Q: What is the target, and where is the site?

A: It is an exported pseudoazurin from an unclassified Halobacteriovorax, possibly just one domain of it. The site consists mainly of strands and loops near the start of its chain. No binding has been measured; all structures and effects here come from a prediction model.

Q: The target sequence is: MFFEPSYLQINKGDTVTFKPMESFAHQPQSIFSPDGERKWQAEKGKSITVKFEKEGIHIYNCKFHFVMGMAGIIQVGKATNFEQAKNFIKTYQTKVAMRKERLIKNLNQVKN

The starting binder, a nanobody, is: EVQLVESGGGLVQAGGSLRLSCVASGIIFRNSTMAWYRQPPGNERDWVATINPFLIAHADSVKGRFTVSRDNAKNTLYLQMNSLEPEDTATYYCWDRKRKIWGQGTLVTVSS

Structure prediction before any mutation:
């Protein structure tokens, strides 16, 4: 199962709607964000619209499919927390069974 | 060879609506990350919206007024533009992220 948009850059205040996958019930959720940013989680099988107000790297996954490498990065404005995101990804990769390198590869696309 | 062709631009009064189309040839549209950008006269190209199978994102400046969508059977990307304002006057481009190609653009002029 592919997660093609594994890196997206947006501006402060922009919105993203995370859509449920056709074949599986997904539960998109925030797993890493800049200091002070509220975590979010969709209801199982439902879409969620999130307004991103805090600059930095945000990481999300699917609660039920994360072991299959279903995770992505949203960069909001400047990557103010790049080193913290890198450290988080190193730990997170130990929990993923498949496509372990996908998140760190996408982090390398970040514009500093 | 991949080609993107925008259409649907034109002259419209403030408060009006337009729907832009971008027809893609030579690609498998279903899994692509596609975006709309616009270039106001004398200005740089600004991001408007992005769509792929998992997410939809809009710039704050067009949220609630513009909606990006796609028809995979027709290999067509759409931008529904409502409540148009003179500030929306620009040449609108579609963009294929994977292949890094632009369409030729379609001009939208919004008069007061």
């Amino acid at each position: 199962m592919f997660f093609e948009p594994s890196y997206l850059q947006i501006n402060k205040g922009d919105t993203v709607t995370f859509k449920p996958m056709e074949s599986f019930a997904h539960q998109p959720q925030s797993i890493f964000s800049p200091d002070g940013e509220r975590k979010w989680q969709a209801e199982k099988g439902k879409s969620i619209t999130v307004k991103f107000e805090k600059e930095g790297i945000h990481i999300y996954n699917c609660k039920f499919h994360f072991v299959m490498g279903m995770a992505g990065i949203i960069q909001v404005g400047k990557a103010t927390n790049f080193e913290q995101a890198k450290n988080f990804i190193k730990t997170y990769q130990t929990k993923v069974a498949m496509r372990k390198e996908r998140l760190i590869k996408n982090l390398n696309q970040v514009k500093n | 060879e991949v080609q993107l062709v925008e259409s649907g631009g034109g002259l419209v009064q403030a408060g009006g609506s337009l729907r832009l189309s971008c027809v893609a040839s030579g690609i498998i549209f279903r899994n692509s990350t596609m975006a709309w950008y616009r270039q106001p006269p004398g200005n740089e190209r600004d991001w408007v919206a992005t769509i792929n199978p998992f997410l939809i994102a809009h710039a704050d400046s067009v949220k609630g007024r513009f909606t990006v969508s796609r028809d995979n059977a027709k290999n067509t990307l759409y931008l529904q533009m409502n409540s148009l304002e003179p500030e929306d006057t620009a040449t609108y481009y579609c963009w294929d992220r994977k292949r890094k190609i632009w369409g030729q653009g379609t001009l939208v002029t919004v008069s007061s």

Numbering runs sequentially along each chain. How do they meet?

A: The binder's CDR2 lies along a target strand, with F54, I56 and H58 forming backbone hydrogen bonds to target K19, T17 and T15. Binder T50, L55 and A57 cover target L8 and V16, while framework W47 rests on target I10 and D14. Each mutant is compared with the parent, the best design so far.

Q: What does T50->V, in CDR2, do to predicted affinity?

A: Lowers it. Threonine sits against target L8, whereas the valine mutant cannot be placed reliably. The two side chains are similar in shape, so the hydroxyl may matter, though the contacts do not show how.

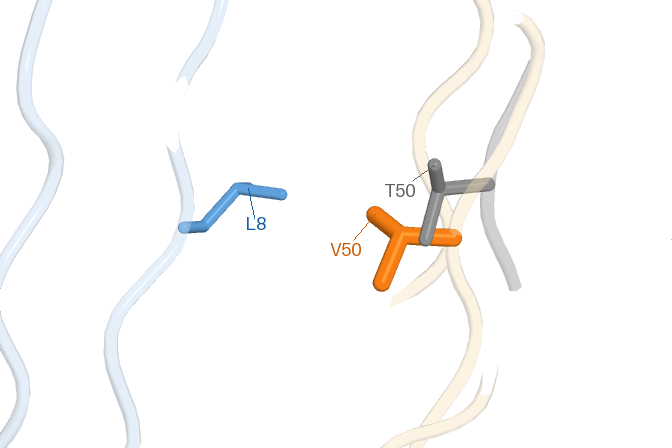
T50->V beside target L8, with the old side chain gray, the new one orange and target residues blue. Throughout, dashed lines are the polar contacts of just the one model drawn; the text goes by what most predictions agree on, which may be fewer bonds.

Q: True or false: T33->S, in CDR1, changes predicted binding very little.

A: True. Threonine only grazes target E4 and P5, and serine makes no consistent contact, while binder R97 picks up packing against target Y7. The lost methyl group apparently contributes little here, and the parent stays.

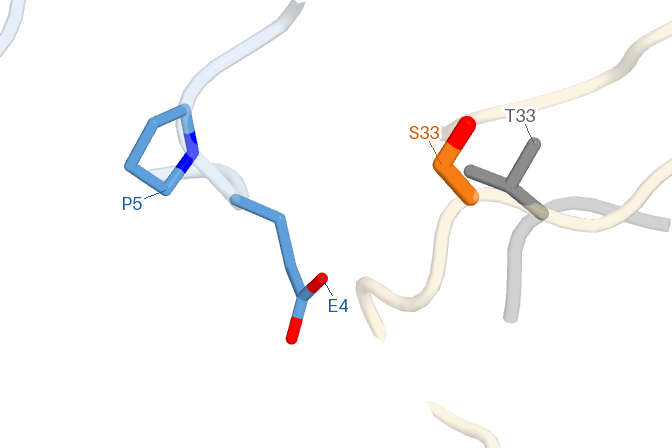
T33->S with target E4 and P5.

Q: Is N31->L/L55->I, spanning CDR1 and CDR2, predicted to be a stronger binder?

A: No, it binds about as well in the model and is not kept. Position 31 stays peripheral, brushing target F2 as well as E4. Isoleucine at 55 keeps target V16 and trades L8 for F18, plausibly an even exchange between hydrophobic neighbors.

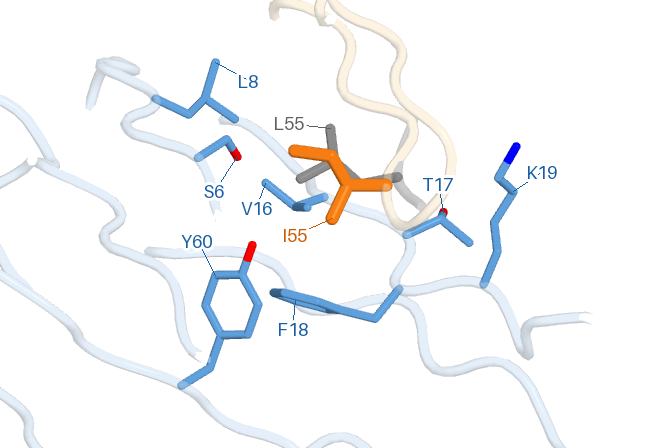
L55->I among target residues including L8, V16 and F18.

Q: Can you tell me whether A57->V, in CDR2, improves or worsens predicted binding?

A: Worsens it. Alanine fits against target V16, but with valine the model finds no convincing arrangement. Two extra methyl groups may be too much where the backbones run so close.

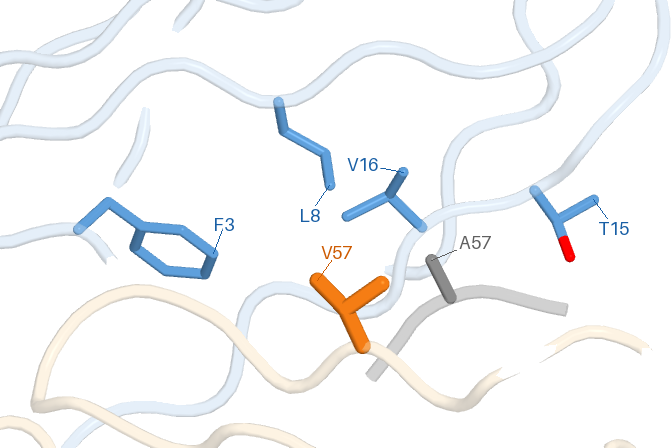
A57->V with target F3, L8, T15 and V16.

Q: In the model, does I56->V/H58->Y, in CDR2, tighten or loosen the complex?

A: It tightens the complex, and this mutant becomes the parent. Both positions keep their backbone bonds to target T17 and T15, and valine, a residue well suited to strands, now also packs against T17. Binder R97 gains a hydrogen bond to the backbone of target Y7 and leans on that residue. Neither substitution can take the credit alone.

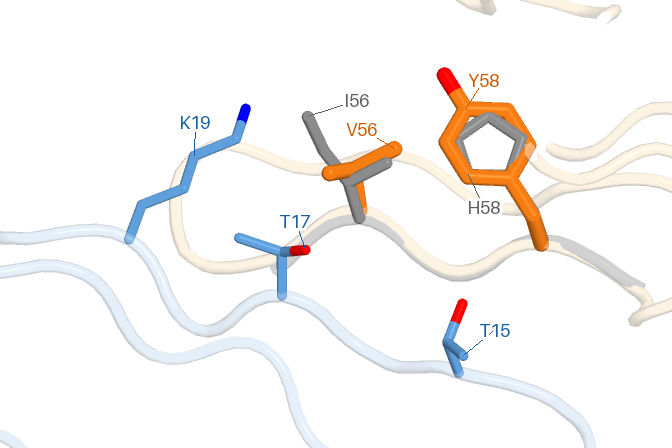
I56->V/H58->Y alongside target T15, T17 and K19.

Q: What does F54->L, in CDR2, do to predicted affinity?

A: Lowers it. Phenylalanine nestles against target F3, E4 and M21 while its backbone bonds to K19. With leucine the pose becomes uncertain, suggesting that a smaller, nonaromatic side chain fills this spot poorly.

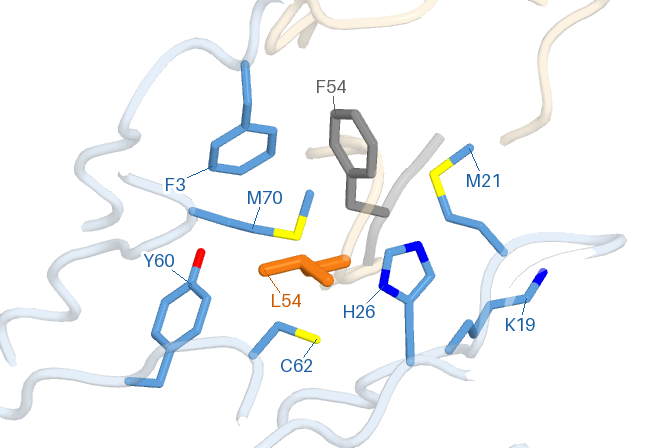
F54->L amid target residues including F3, K19 and M21.

Q: True or false: R97->K, in CDR3, changes predicted binding very little.

A: False; it improves, and K97 is carried forward. Lysine retains the positive charge and the hydrogen bond to the backbone of target Y7, but gives up arginine's packing on Y7 and its bond to target Q109. These contacts do not explain the gain.

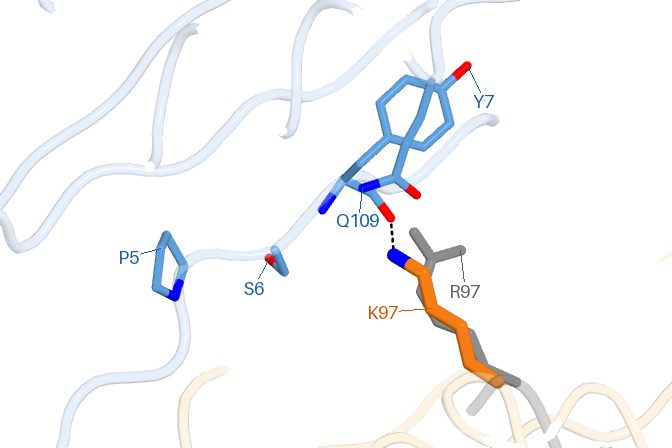
R97->K with target P5, S6, Y7 and Q109.

Q: Is A59->G, in CDR2, predicted to be a stronger binder?

A: No, weaker. Both residues merely skim target D14, and binder F54 even gains contact with target M70. The cause is not evident at the interface; glycine may make this stretch too flexible.

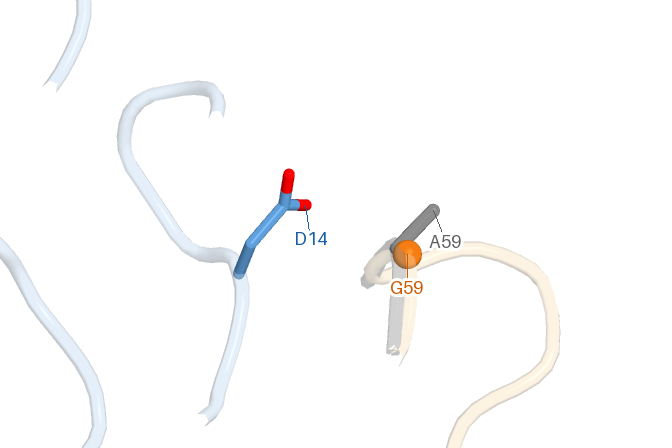
A59->G next to target D14.

Q: Can you tell me whether I51->V/A59->D, in CDR2, improves or worsens predicted binding?

A: Worsens it greatly. In the parent, I51 and A59 make only glancing contact with target K19 and D14, respectively, yet the mutant has no dependable pose. Aspartate could repel D14, or valine could disturb the binder's own packing; the two effects cannot be separated.

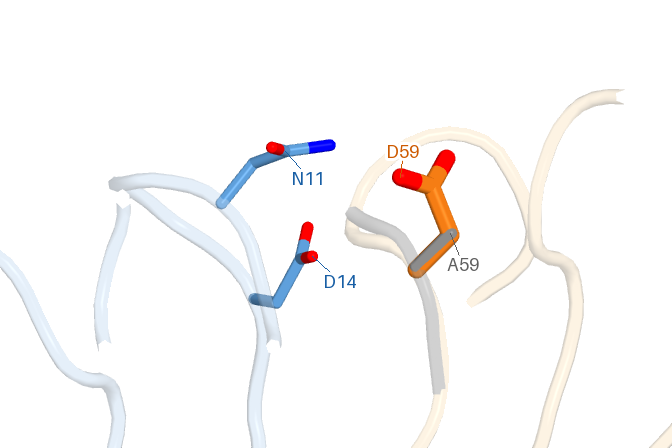
A59->D laid onto the parent's pose, with target N11 and D14.

Q: In the model, does L55->P/A57->G, in CDR2, tighten or loosen the complex?

A: It loosens it severely. In the parent, both residues cover target V16, and L55 also reaches F18; the mutant settles nowhere with confidence. Proline tends to break strands and glycine removes a packing methyl group, so either could be responsible.

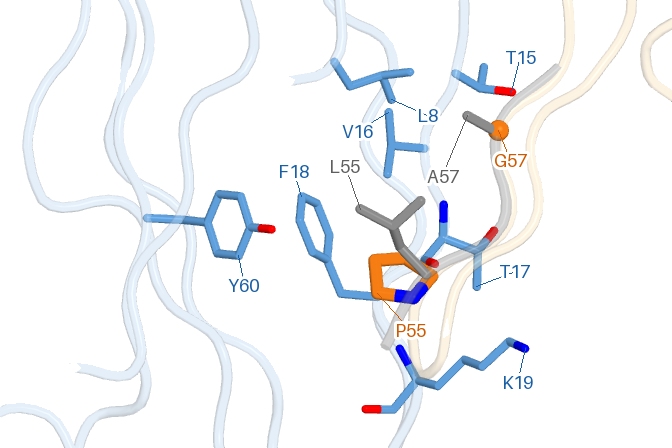
L55->P/A57->G superimposed on the parent's pose, with target residues including L8, V16 and F18.

Q: What does P53->R, in CDR2, do to predicted affinity?

A: Nothing meaningful, so the parent stands. Proline just brushes target K19, while arginine lies against target M21. Tolerance of such different side chains suggests an exposed position.

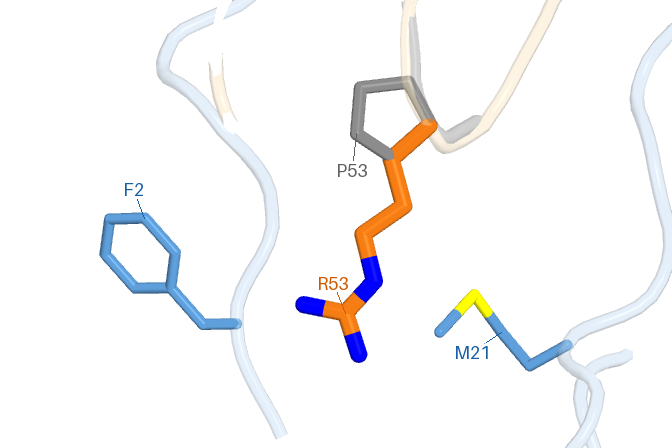
P53->R with target F2 and M21.

Q: True or false: Y58->D, in CDR2, changes predicted binding very little.

A: True, and tyrosine stays. The backbone bond to target T15 survives, although binder V56 no longer packs against target T17. Histidine, tyrosine and aspartate all make that bond, so position 58 seems to work mainly through its backbone.

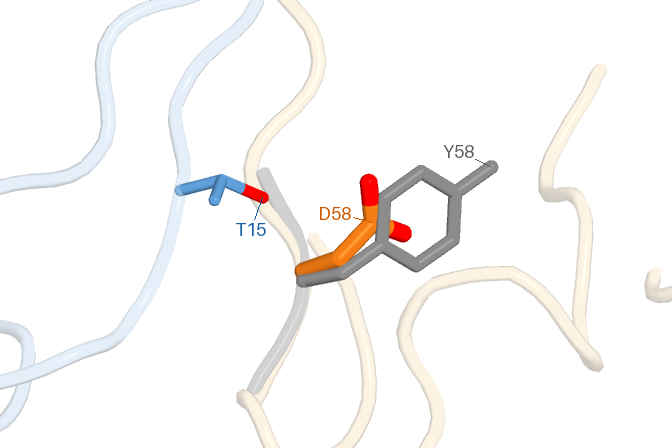
Y58->D beside target T15.

Q: Is F54->L/L55->G, in CDR2, predicted to be a stronger binder?

A: No, far weaker. The parent's F54 meets target F3 and M21 and bonds to K19, while L55 covers target V16 and F18. The mutant yields no trustworthy pose. F54->L alone already hurts the prediction for an earlier parent, and removing the neighboring side chain probably compounds the loss.

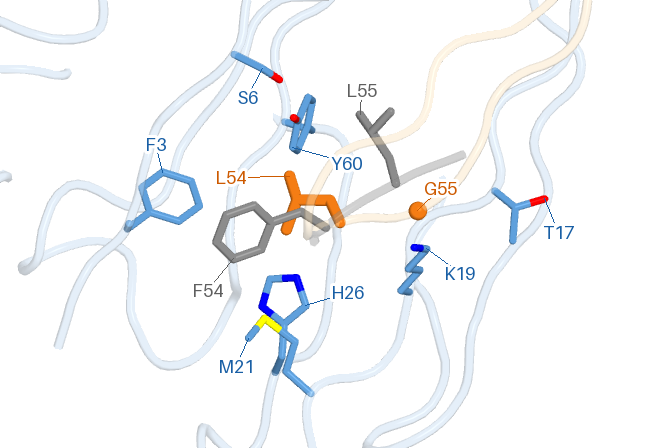
F54->L/L55->G laid onto the parent's pose, with target residues including F3, K19 and M21.

Q: Can you tell me whether F54->W improves or worsens predicted binding?

A: Neither; it looks neutral, and phenylalanine stays. Tryptophan preserves the backbone bond to target K19 and the packing on F3 and M21, and adds target F2 and E4. A larger aromatic ring evidently fits, without a clear benefit.

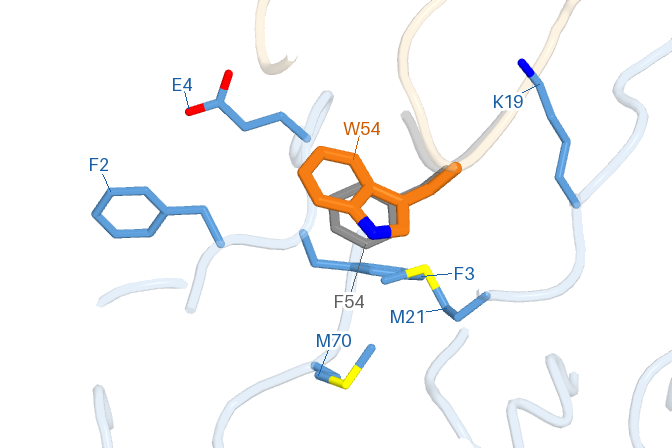
F54->W among target residues including F2, F3, E4 and M21.

Q: In the model, does N52->S, in CDR2, tighten or loosen the complex?

A: It tightens it, giving a new parent. Serine keeps the backbone bond to target K19, packs against target E4 and hydrogen-bonds to E4's backbone. Binder T33 and K97 now rest on target P5, though K97 loses its bond to target Y7. The shorter polar side chain may let this target loop approach more closely.

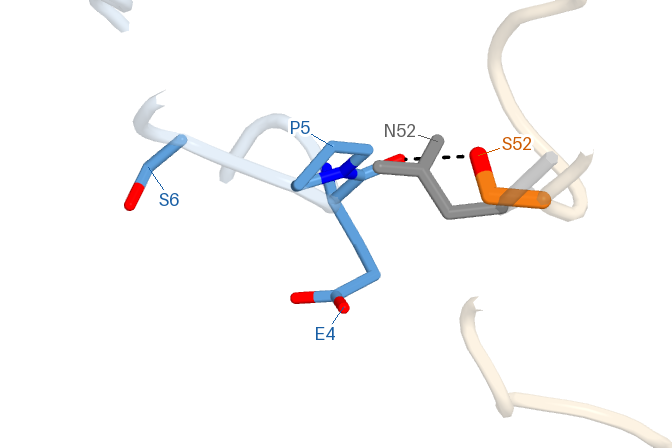
N52->S with target E4, P5 and S6.

Q: What does S52->A/F54->I, in CDR2, do to predicted affinity?

A: Lowers it. Alanine loses serine's bonds to target E4 and K19 and only grazes E4 and P5. Isoleucine keeps phenylalanine's partners, target F3, E4 and M21, and its backbone bond to K19. The missing hydroxyl is a plausible cause, but losing the aromatic ring may also count.

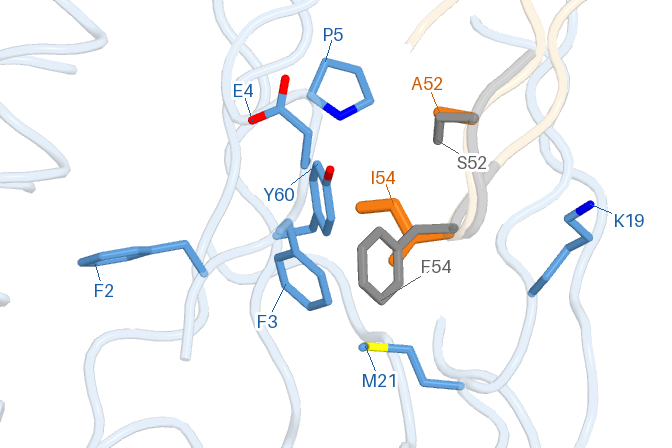
S52->A/F54->I with target residues including F3, E4, P5, K19 and M21.

Q: True or false: with S52 in the parent, F54->L changes predicted binding very little.

A: False; it deteriorates. This time leucine holds a pose, retaining target F3 and the backbone bond to K19, but it loses E4 and M21. That again suggests a broad ring is needed to span this patch.

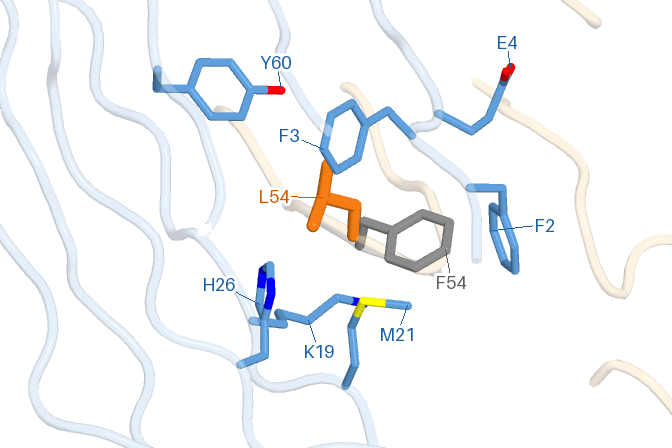
F54->L on the S52 parent, with target residues including F3, E4, K19 and M21.

Q: Which design is best overall?

A: The one carrying N52->S/I56->V/H58->Y/R97->K. It is predicted to bind far better than the start, although confidence in its interface is only moderate.

Its sequence is: EVQLVESGGGLVQAGGSLRLSCVASGIIFRNSTMAWYRQPPGNERDWVATISPFLVAYADSVKGRFTVSRDNAKNTLYLQMNSLEPEDTATYYCWDKKRKIWGQGTLVTVSS

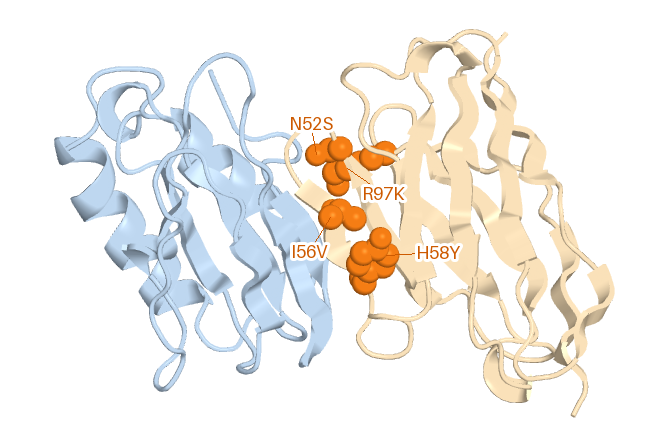
The final complex, with the target pale blue, the binder pale orange and side chains that differ from the start as orange spheres.

Q: What does this target want from a binder?

A: The predictions favor a CDR2 that pairs with the target's strand, using the backbones of binder 54, 56 and 58 against target K19, T17 and T15. Around that pairing, they favor an aromatic ring at 54 for target F3 and M21, a sizeable aliphatic residue at 55 for L8, V16 and F18, alanine at 57 against V16, and threonine at 50 against L8.

At the target's E4 and P5 loop, they favor small, polar serine at binder 52 and lysine over arginine at 97. Binder 53 and 58 appear permissive. In the framework, W47 covers target I10 and D60 forms a salt bridge with target K51, though neither is probed by a substitution.

The predictions argue against valine at 50 or 57, leucine at 54 and glycine at 59. The largest modelled losses come from paired substitutions that include proline or glycine at 55, or aspartate at 59 near target D14, so those are best avoided too, even though their individual effects are unresolved.